Researcher: How does the starting antibody Fv sit on its target, a bacterial winged helix-turn-helix domain-containing protein?

Target: MEHEIGEAAGQIWRWLEENGETTVARLKQDTKLTEPLVYMGIGWLAREGKIELIKDKRTVKVVLNRSRAA

Starting design: VH: QVQLVQSGAEVKKPGASVKVSCKASGYTFTSYAIHWVRQAPGQGLEWMGYINANGGHTKYAQNFQDRVTMTRDTSISTAYMELSRLRSDDTAVYYCARRGSKRSGVSFLYWGQGTTVTVSS VL: DIVMSQSPSSLSASVGDRVTITCKSSQSVDFLDKHATWLAWYQQKPGKSPKLLIYWARKRESGVPDRFSGSGSGTDFTLTISSLQPEDFATYYCQQQRRGYTFGQGTKLEIK

Predicted starting complex, target first:
């Protein structure tokens, strides 16, 4: 289970590097990861300081934190 | 079924430029970056860079930064790689590649057939 | 930049042999405390495009025979073919994807 979540987080992180900031909805659609894995992966990346979640009124954007992505 | 189909072989003189195309089918083109990898005769694989098909943003390997340009045309689902100021050691097979989906999405699952570029005086 | 070194550069083996190819990276390619490992293995036959065999260091891609296995973490990685078949004679490449995309120089596996 933890490898599954960590791998999902890794895929999300690489997707963001290649495609730039996005919404959670687009991330789910384009990675084809299950919704639970998307949220768990995002949570892990945020806890590690590798991404930031930015609230815009109706959406939450997922953005790489390049100073901490290393 | 995902397919990447590349343009045909090219023969060029030193100093010229070459532009290789990679036409994608079987998926939503704007959902995946297109990567470019080359292989000189008898040599290993060398990553050149990628283009984000959605926004057109690129990242190039340092060795190619000043000579490579990657573009795409989303209306025909096609990525392009142009290499300028060609040298004889640019003779290679040039591949386009795309990551897999789901769990295999971290690695290059789909590859074009390759385009042979020969640079000779 | 992460440098990838494969060993050996070439080897000769017979059908049925167990074959081991190693790959070393100049820096760790682990992510999230080893919960993800940015290493892949590819097979390439002459005149053909590379074929993905192993991703996340140890997971077989769909359709890859179970005689292929990957192992390792951090900087040291191994591809094993448990019982070599005639169609396995090819060149094998490791690739790190942690920082950039760096391939090893390749290991050519030839029939003895």
């Amino acid at each position: 289970m933890e490898h599954e979540i960590g791998e999902a987080a890794g895929q999300i992180w690489r997707w963001l590097e290649e495609n730039g900031e996005t919404t959670v909805a687009r991330l789910k659609q384009d990675t084809k990861l299950t919704e639970p894995l998307v949220y768990m992966g995002i949570g892990w990346l945020a806890r590690e300081g590798k991404i930031e979640l930015i609230k815009d009124k109706r959406t939450v954007k997922v953005v790489l934190n390049r100073s901490r992505a290393a | 079924q995902v397919q990447l189909v590349q343009s045909g072989a090219e023969v060029k003189k030193p100093g010229a430029s070459v532009k290789v195309s990679c036409k994608a089918s079987g998926y939503t083109f704007t959902s995946y970056a297109i990567h470019w990898v080359r292989q000189a005769p008898g040599q290993g694989l060398e990553w050149m860079g990628y283009i984000n098909a959605n926004g057109g943003h690129t990242k190039y390997a340092q060795n190619f930064q000043d000579r490579v340009t990657m573009t795409r045309d989303t209306s025909i689902s096609t990525a392009y790689m142009e290499l300028s100021r060609l040298r004889s050691d640019d003779t290679a097979v040039y591949y386009c590649a795309r990551r897999g989906s789901k769990r295999s999405g971290v690695s290059f699952l789909y590859w074009g057939q390759g385009t042979t570029v020969t640079v000779s005086s | 930049d992460i440098v990838m070194s494969q060993s050996p550069s070439s080897l000769s083996a017979s059908v049925g042999d167990r074959v081991t190819i190693t790959c070393k990276s100049s820096q760790s390619v682990d992510f999230l405390d080893k919960h993800a490992t940015w290493l892949a293995w590819y097979q390439q036959k002459p005149g053909k495009s590379p074929k993905l065999l192993i991703y996340w260091a140890r997971k077989r891609e769909s359709g890859v025979p179970d005689r292929f296995s990957g192992s390792g973490s951090g900087t040291d990685f191994t591809l094993t073919i448990s019982s070599l078949q005639p169609e396995d004679f090819a060149t094998y490449y490791c690739q790190q994807q942690r920082r950039g995309y760096t391939f090893g120089q390749g290991t050519k596996l030839e029939i003895k």

Modeller: The structures and binding changes are all computed predictions, not measurements. Numbering is sequential along each chain.

VL Phe31, Leu32 and Trp38 in CDR-L1 cover a helical surface that includes target Gly6, Gly10, Trp13 and Trp44. CDR-L2 meets target Glu7, CDR-H2 lies against target Glu18 and Asn19, and CDR-H3 reaches target Gln11, Glu18 and Lys32. Each mutant is compared with the template, the best design so far.

Researcher: What is the expected affinity change for VH asparagine 52 to glutamate?

Modeller: A large decrease. VH Asn52 hydrogen-bonds to the backbone of target Glu18 and Asn19. Glutamate's side chain cannot donate such bonds and brings negative charge to an acidic patch. That explanation is tentative, since the mutant cannot be placed reliably.

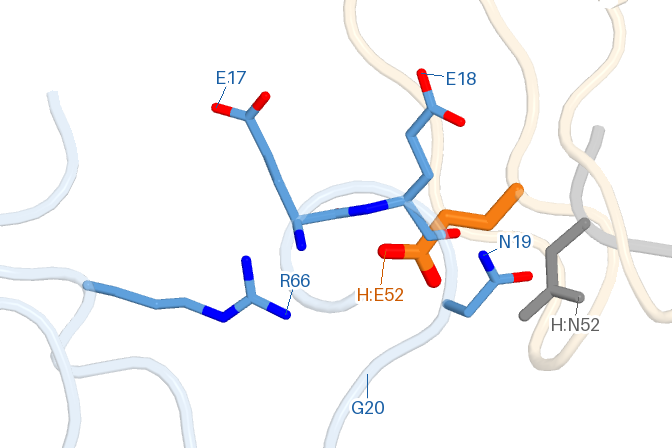
VH asparagine 52 (gray) to glutamate (orange), with target Glu17, Glu18, Asn19, Gly20 and Arg66 (blue). Only one of the repeated predictions is pictured each time, with dashes for its possible hydrogen bonds; a bond that most other predictions lack is treated as absent in the text.

Researcher: What would you expect from VH threonine 30 to isoleucine together with VL lysine 59 to arginine?

Modeller: Stronger predicted binding, so this becomes the template. Either VH residue only grazes target Arg26, while VL Arg59 keeps lysine's packing and salt bridge with target Glu7. Arginine's broader charged group may pair better, but this mutant cannot separate the substitutions.

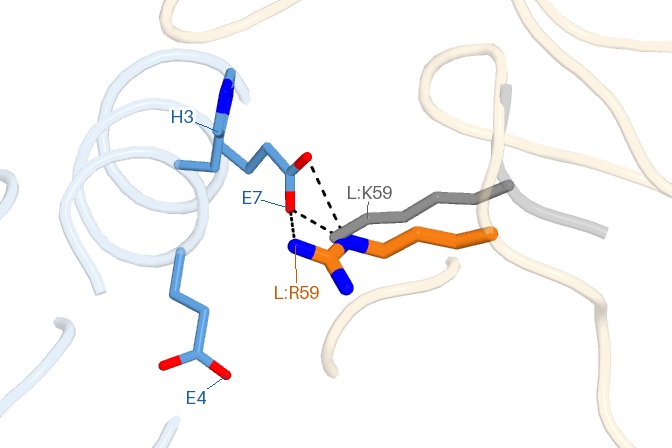
VL lysine 59 to arginine, with target His3, Glu4 and Glu7.

Researcher: Does VH lysine 102 to arginine tighten or loosen the modelled complex?

Modeller: Neither appreciably, so lysine stays. Both residues rest against target Lys32 and hydrogen-bond to target Gln11 and Thr31 through their own backbone, which a similar side chain can plausibly leave undisturbed.

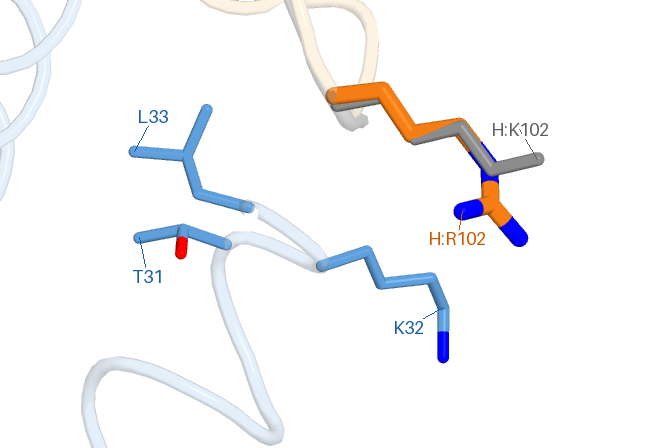
VH lysine 102 to arginine, with target Thr31, Lys32 and Leu33.

Researcher: Is the VL tryptophan 38 to phenylalanine mutant a stronger binder?

Modeller: Yes, it is predicted to be stronger, and becomes the template. Both rings contact target Gly10, Trp13 and Arg14. The smaller one may let neighbouring loops settle closer: VH Val106 now meets target Gln11 and Arg14, and the VL Gly100 backbone bonds to that arginine.

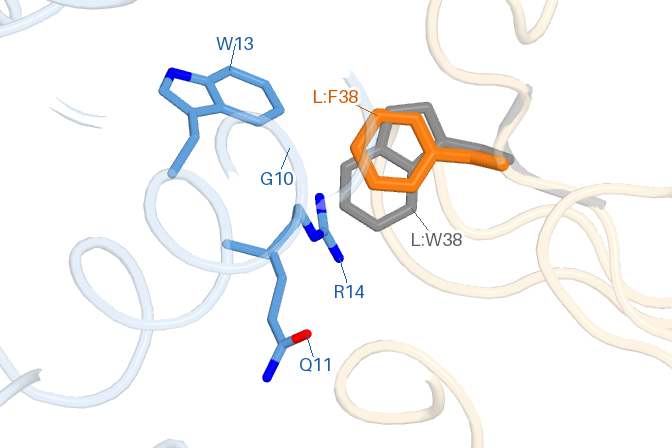
VL tryptophan 38 to phenylalanine, with target Gly10, Gln11, Trp13 and Arg14.

Researcher: What affinity change is expected for VH arginine 103 to glycine?

Modeller: None to speak of, so arginine stays. Its salt bridges to target Glu4 and Glu7 disappear, and glycine merely brushes target Gln11. Those bridges may gain little over interactions with water.

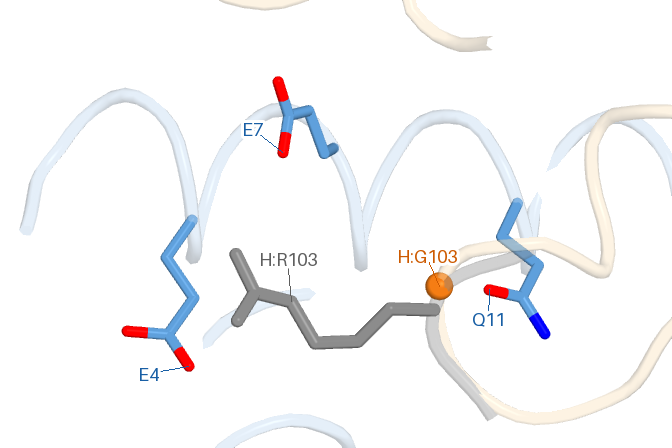
VH arginine 103 to glycine, with target Glu4, Glu7 and Gln11.

Researcher: What would reverting VH isoleucine 30 to threonine do, if anything?

Modeller: It is expected to strengthen binding, and is carried forward. Both residues scarcely reach target Arg26, but VH Ala53 and Asn54 gain hydrogen bonds to target Asn19, while VH Tyr32 loses its bond to target Asp30. The benefit may be indirect, through the positioning of CDR-H2.

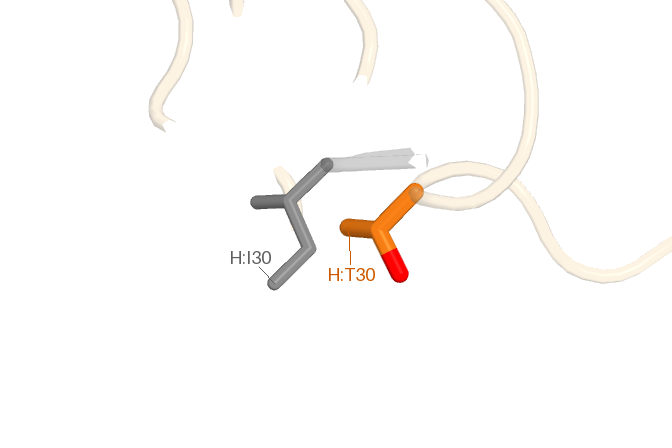
VH isoleucine 30 to threonine, with no target residue near enough to draw.

Researcher: In the model, does VH tyrosine 50 to arginine tighten or loosen the complex?

Modeller: It loosens it. Tyrosine's packing against target Glu18 gives way to a bond to that residue's backbone, with no salt bridge. VH Asn52 shifts its bonding to target Asn19, and VH Ala53 and Asn54 lose their backbone bonds there, suggesting that arginine unsettles CDR-H2.

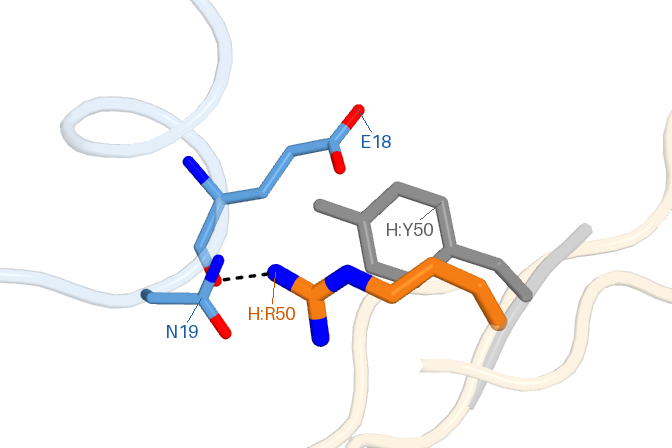
VH tyrosine 50 to arginine, with target Glu18 and Asn19.

Researcher: Does VL histidine 35 to threonine, with VL tyrosine 101 to histidine, make a stronger binder?

Modeller: No, a weaker one is predicted. VL Thr35 still lies against target Glu2 and Trp44 but lacks histidine's hydrogen bond to that glutamate. In CDR-L3, VL His101 gives up tyrosine's packing against target Arg14 and its bond to target Glu18. Either substitution could be responsible.

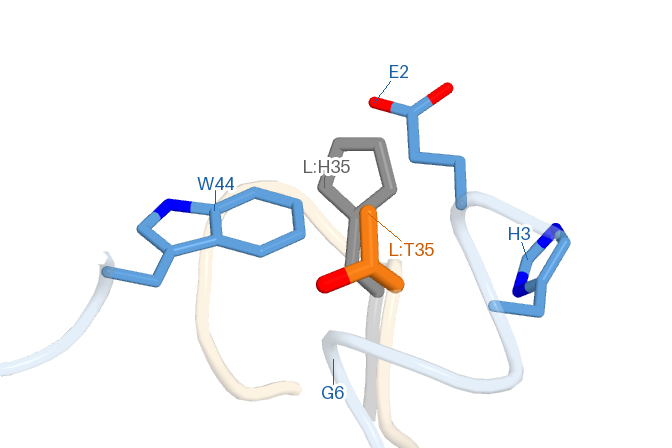
VL histidine 35 to threonine, with target Glu2, His3, Gly6 and Trp44.

Researcher: What is the expected affinity change for VH alanine 53 to tyrosine plus VL lysine 34 to leucine?

Modeller: A large decrease. The tyrosine reaches target Trp15, Asn19 and Arg26, and the leucine's backbone bonds to target His3, which lysine only skims. However, the backbone bonds from VH positions 53 and 54 to target Asn19 vanish. Extra bulk may displace CDR-H2, though neither substitution is isolated.

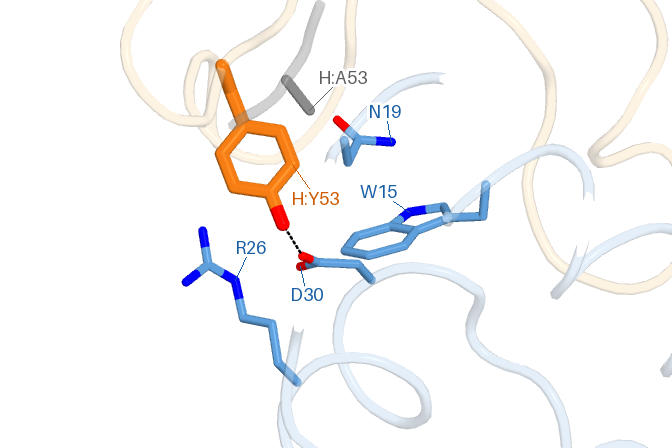
VH alanine 53 to tyrosine, with target Trp15, Asn19, Arg26 and Asp30.

Researcher: What would you expect from returning VL phenylalanine 38 to tryptophan?

Modeller: Much weaker predicted binding. The ring still meets target Gly10, Trp13 and Arg14, and contacts appear elsewhere, but VH Ala53 and Asn54 lose their bonds to target Asn19. The larger ring may alter how the whole Fv sits. Phenylalanine stays.

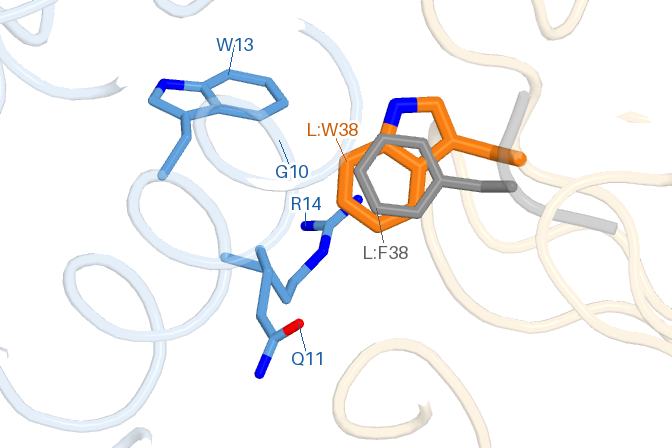
VL phenylalanine 38 to tryptophan, with target Gly10, Gln11, Trp13 and Arg14.

Researcher: Does VH lysine 102 to tryptophan tighten or loosen the computed complex?

Modeller: It loosens it. Tryptophan spreads over target Gln11, Lys32, Leu33 and Leu37, but the backbone bonds to target Gln11 and Thr31 are lost. Accommodating the ring seems to pull CDR-H3 out of register.

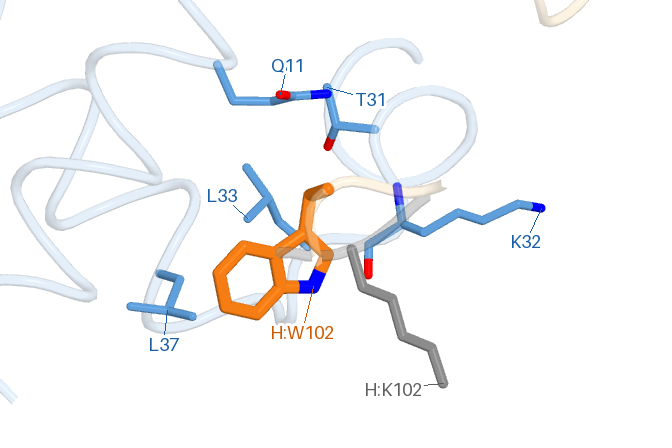
VH lysine 102 to tryptophan, with target Gln11, Thr31, Lys32, Leu33 and Leu37.

Researcher: Is the VH arginine 99 to glycine mutant a stronger binder?

Modeller: No, it is predicted to be far weaker. Arginine forms a salt bridge with target Glu18, despite the like charge of target Arg14 nearby. Glycine makes no lasting contact, and VH Ser101, Lys102 and Val106 lose contacts too, suggesting that the arginine anchors CDR-H3.

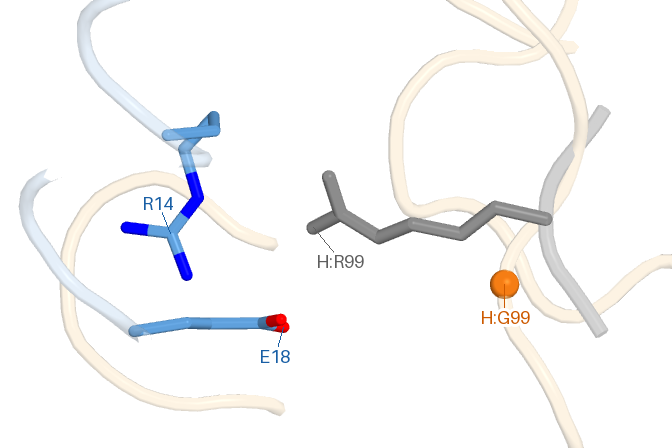
VH arginine 99 to glycine, with target Arg14 and Glu18.

Researcher: How is affinity expected to change with VH lysine 102 to tyrosine and VL phenylalanine 38 to tryptophan?

Modeller: It falls sharply. No dependable arrangement emerges, so contacts cannot explain the result. VL Trp38 is already very unfavorable alone, leaving the tyrosine's share unknown.

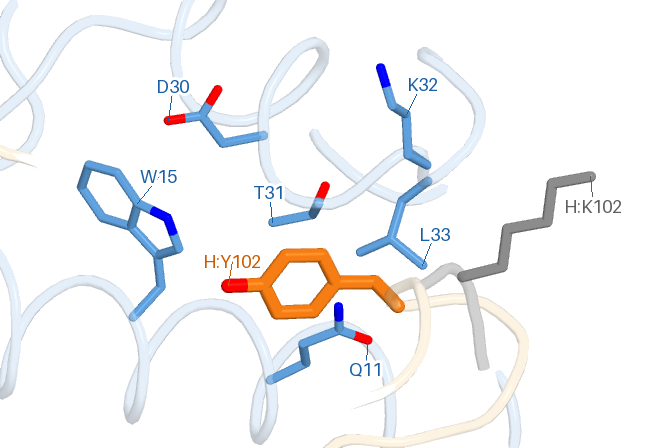
VH lysine 102 to tyrosine, laid onto the template's pose, with target Gln11, Trp15, Thr31 and Lys32.

Researcher: What would VL lysine 34 to histidine plus VL tryptophan 56 to tyrosine do to binding?

Modeller: The prediction is a large weakening. Either residue at VL position 34 hardly reaches target His3. VL Tyr56 bonds to the backbone of target Glu7 and Gln11 but loses tryptophan's packing against target Gly10. Glycine leaves a flat patch that may need the broader ring, although the histidine could also contribute.

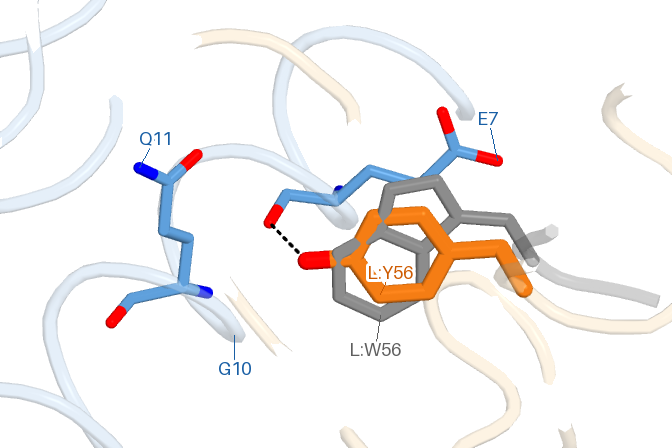
VL tryptophan 56 to tyrosine, with target Glu7, Gly10 and Gln11.

Researcher: Does VL tyrosine 101 to asparagine tighten or loosen the modelled complex?

Modeller: Neither, and the template stands. Tyrosine's contacts with target Arg14 and Glu18 disappear, but VH His35, VH Arg99 and VL Arg98 gain contacts with those same residues, perhaps compensating.

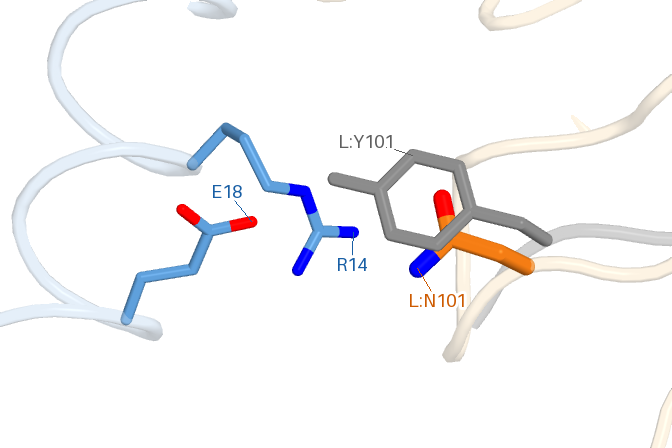
VL tyrosine 101 to asparagine, with target Arg14 and Glu18.

Researcher: Is the VH serine 101 to threonine mutant a stronger binder?

Modeller: No, it is predicted to bind about as well, so serine stays. Both sit against target Lys32, and the added methyl group apparently fits without offering much.

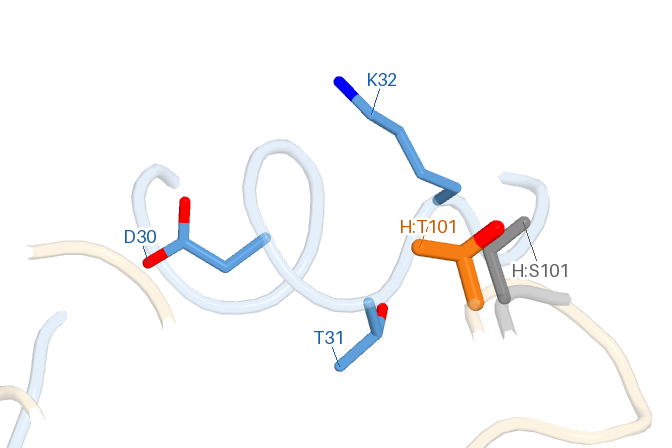
VH serine 101 to threonine, with target Asp30, Thr31 and Lys32.

Researcher: What is the expected affinity change for VH arginine 103 to aspartate with VL histidine 35 to leucine?

Modeller: A decrease. In this template VH Arg103 only brushes target Gln11, and aspartate makes no stable contact. Leucine keeps histidine's packing but loses the hydrogen bond to target Glu2, while VH Lys102 loses its bond to target Gln11. Either loss might matter, as might adding negative charge near an acidic helix.

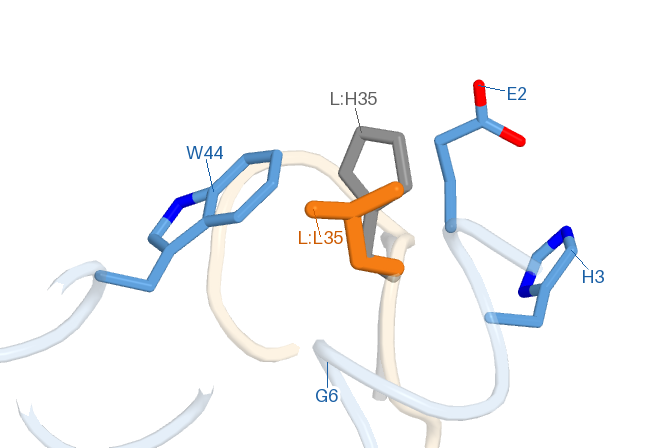
VL histidine 35 to leucine, with target Glu2, His3, Gly6 and Trp44.

Researcher: Which design comes out best overall?

Modeller: The one differing from the start by VL tryptophan 38 to phenylalanine and VL lysine 59 to arginine. It is predicted to bind far better than the starting design, with a confidently modelled interface.

Final design: VH: QVQLVQSGAEVKKPGASVKVSCKASGYTFTSYAIHWVRQAPGQGLEWMGYINANGGHTKYAQNFQDRVTMTRDTSISTAYMELSRLRSDDTAVYYCARRGSKRSGVSFLYWGQGTTVTVSS VL: DIVMSQSPSSLSASVGDRVTITCKSSQSVDFLDKHATFLAWYQQKPGKSPKLLIYWARRRESGVPDRFSGSGSGTDFTLTISSLQPEDFATYYCQQQRRGYTFGQGTKLEIK

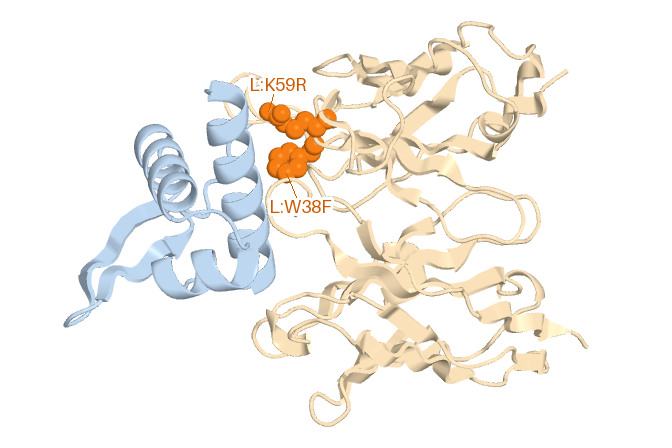
The whole final complex, with the target pale blue, the binder pale orange, and VL Phe38 and Arg59 as orange spheres.

Researcher: What does this target want from a binder?

Modeller: The predictions favor aromatic rings of well-matched size around target Gly10 and Trp13: phenylalanine at VL 38, alongside the unvaried VL Phe31, and probably tryptophan at VL 56. They favor positive partners for the target's glutamates, namely VH Arg99 for Glu18 and, less directly supported, VL Arg59 for Glu7. VL His35 may be useful as a hydrogen-bond donor to target Glu2.

Around target Glu18 and Asn19, they favor keeping VH Tyr50, VH Asn52 and probably a small residue at VH 53. Lysine or arginine suits VH 102, preserving its backbone bonds. VH 101, VH 103 and VL 101 tolerate at least some change.

The things to avoid are glutamate at VH 52, arginine at VH 50, glycine at VH 99, and tryptophan at VL 38 or VH 102. In these predictions, contacts gained through extra bulk do not appear to repay the backbone hydrogen bonds that are lost.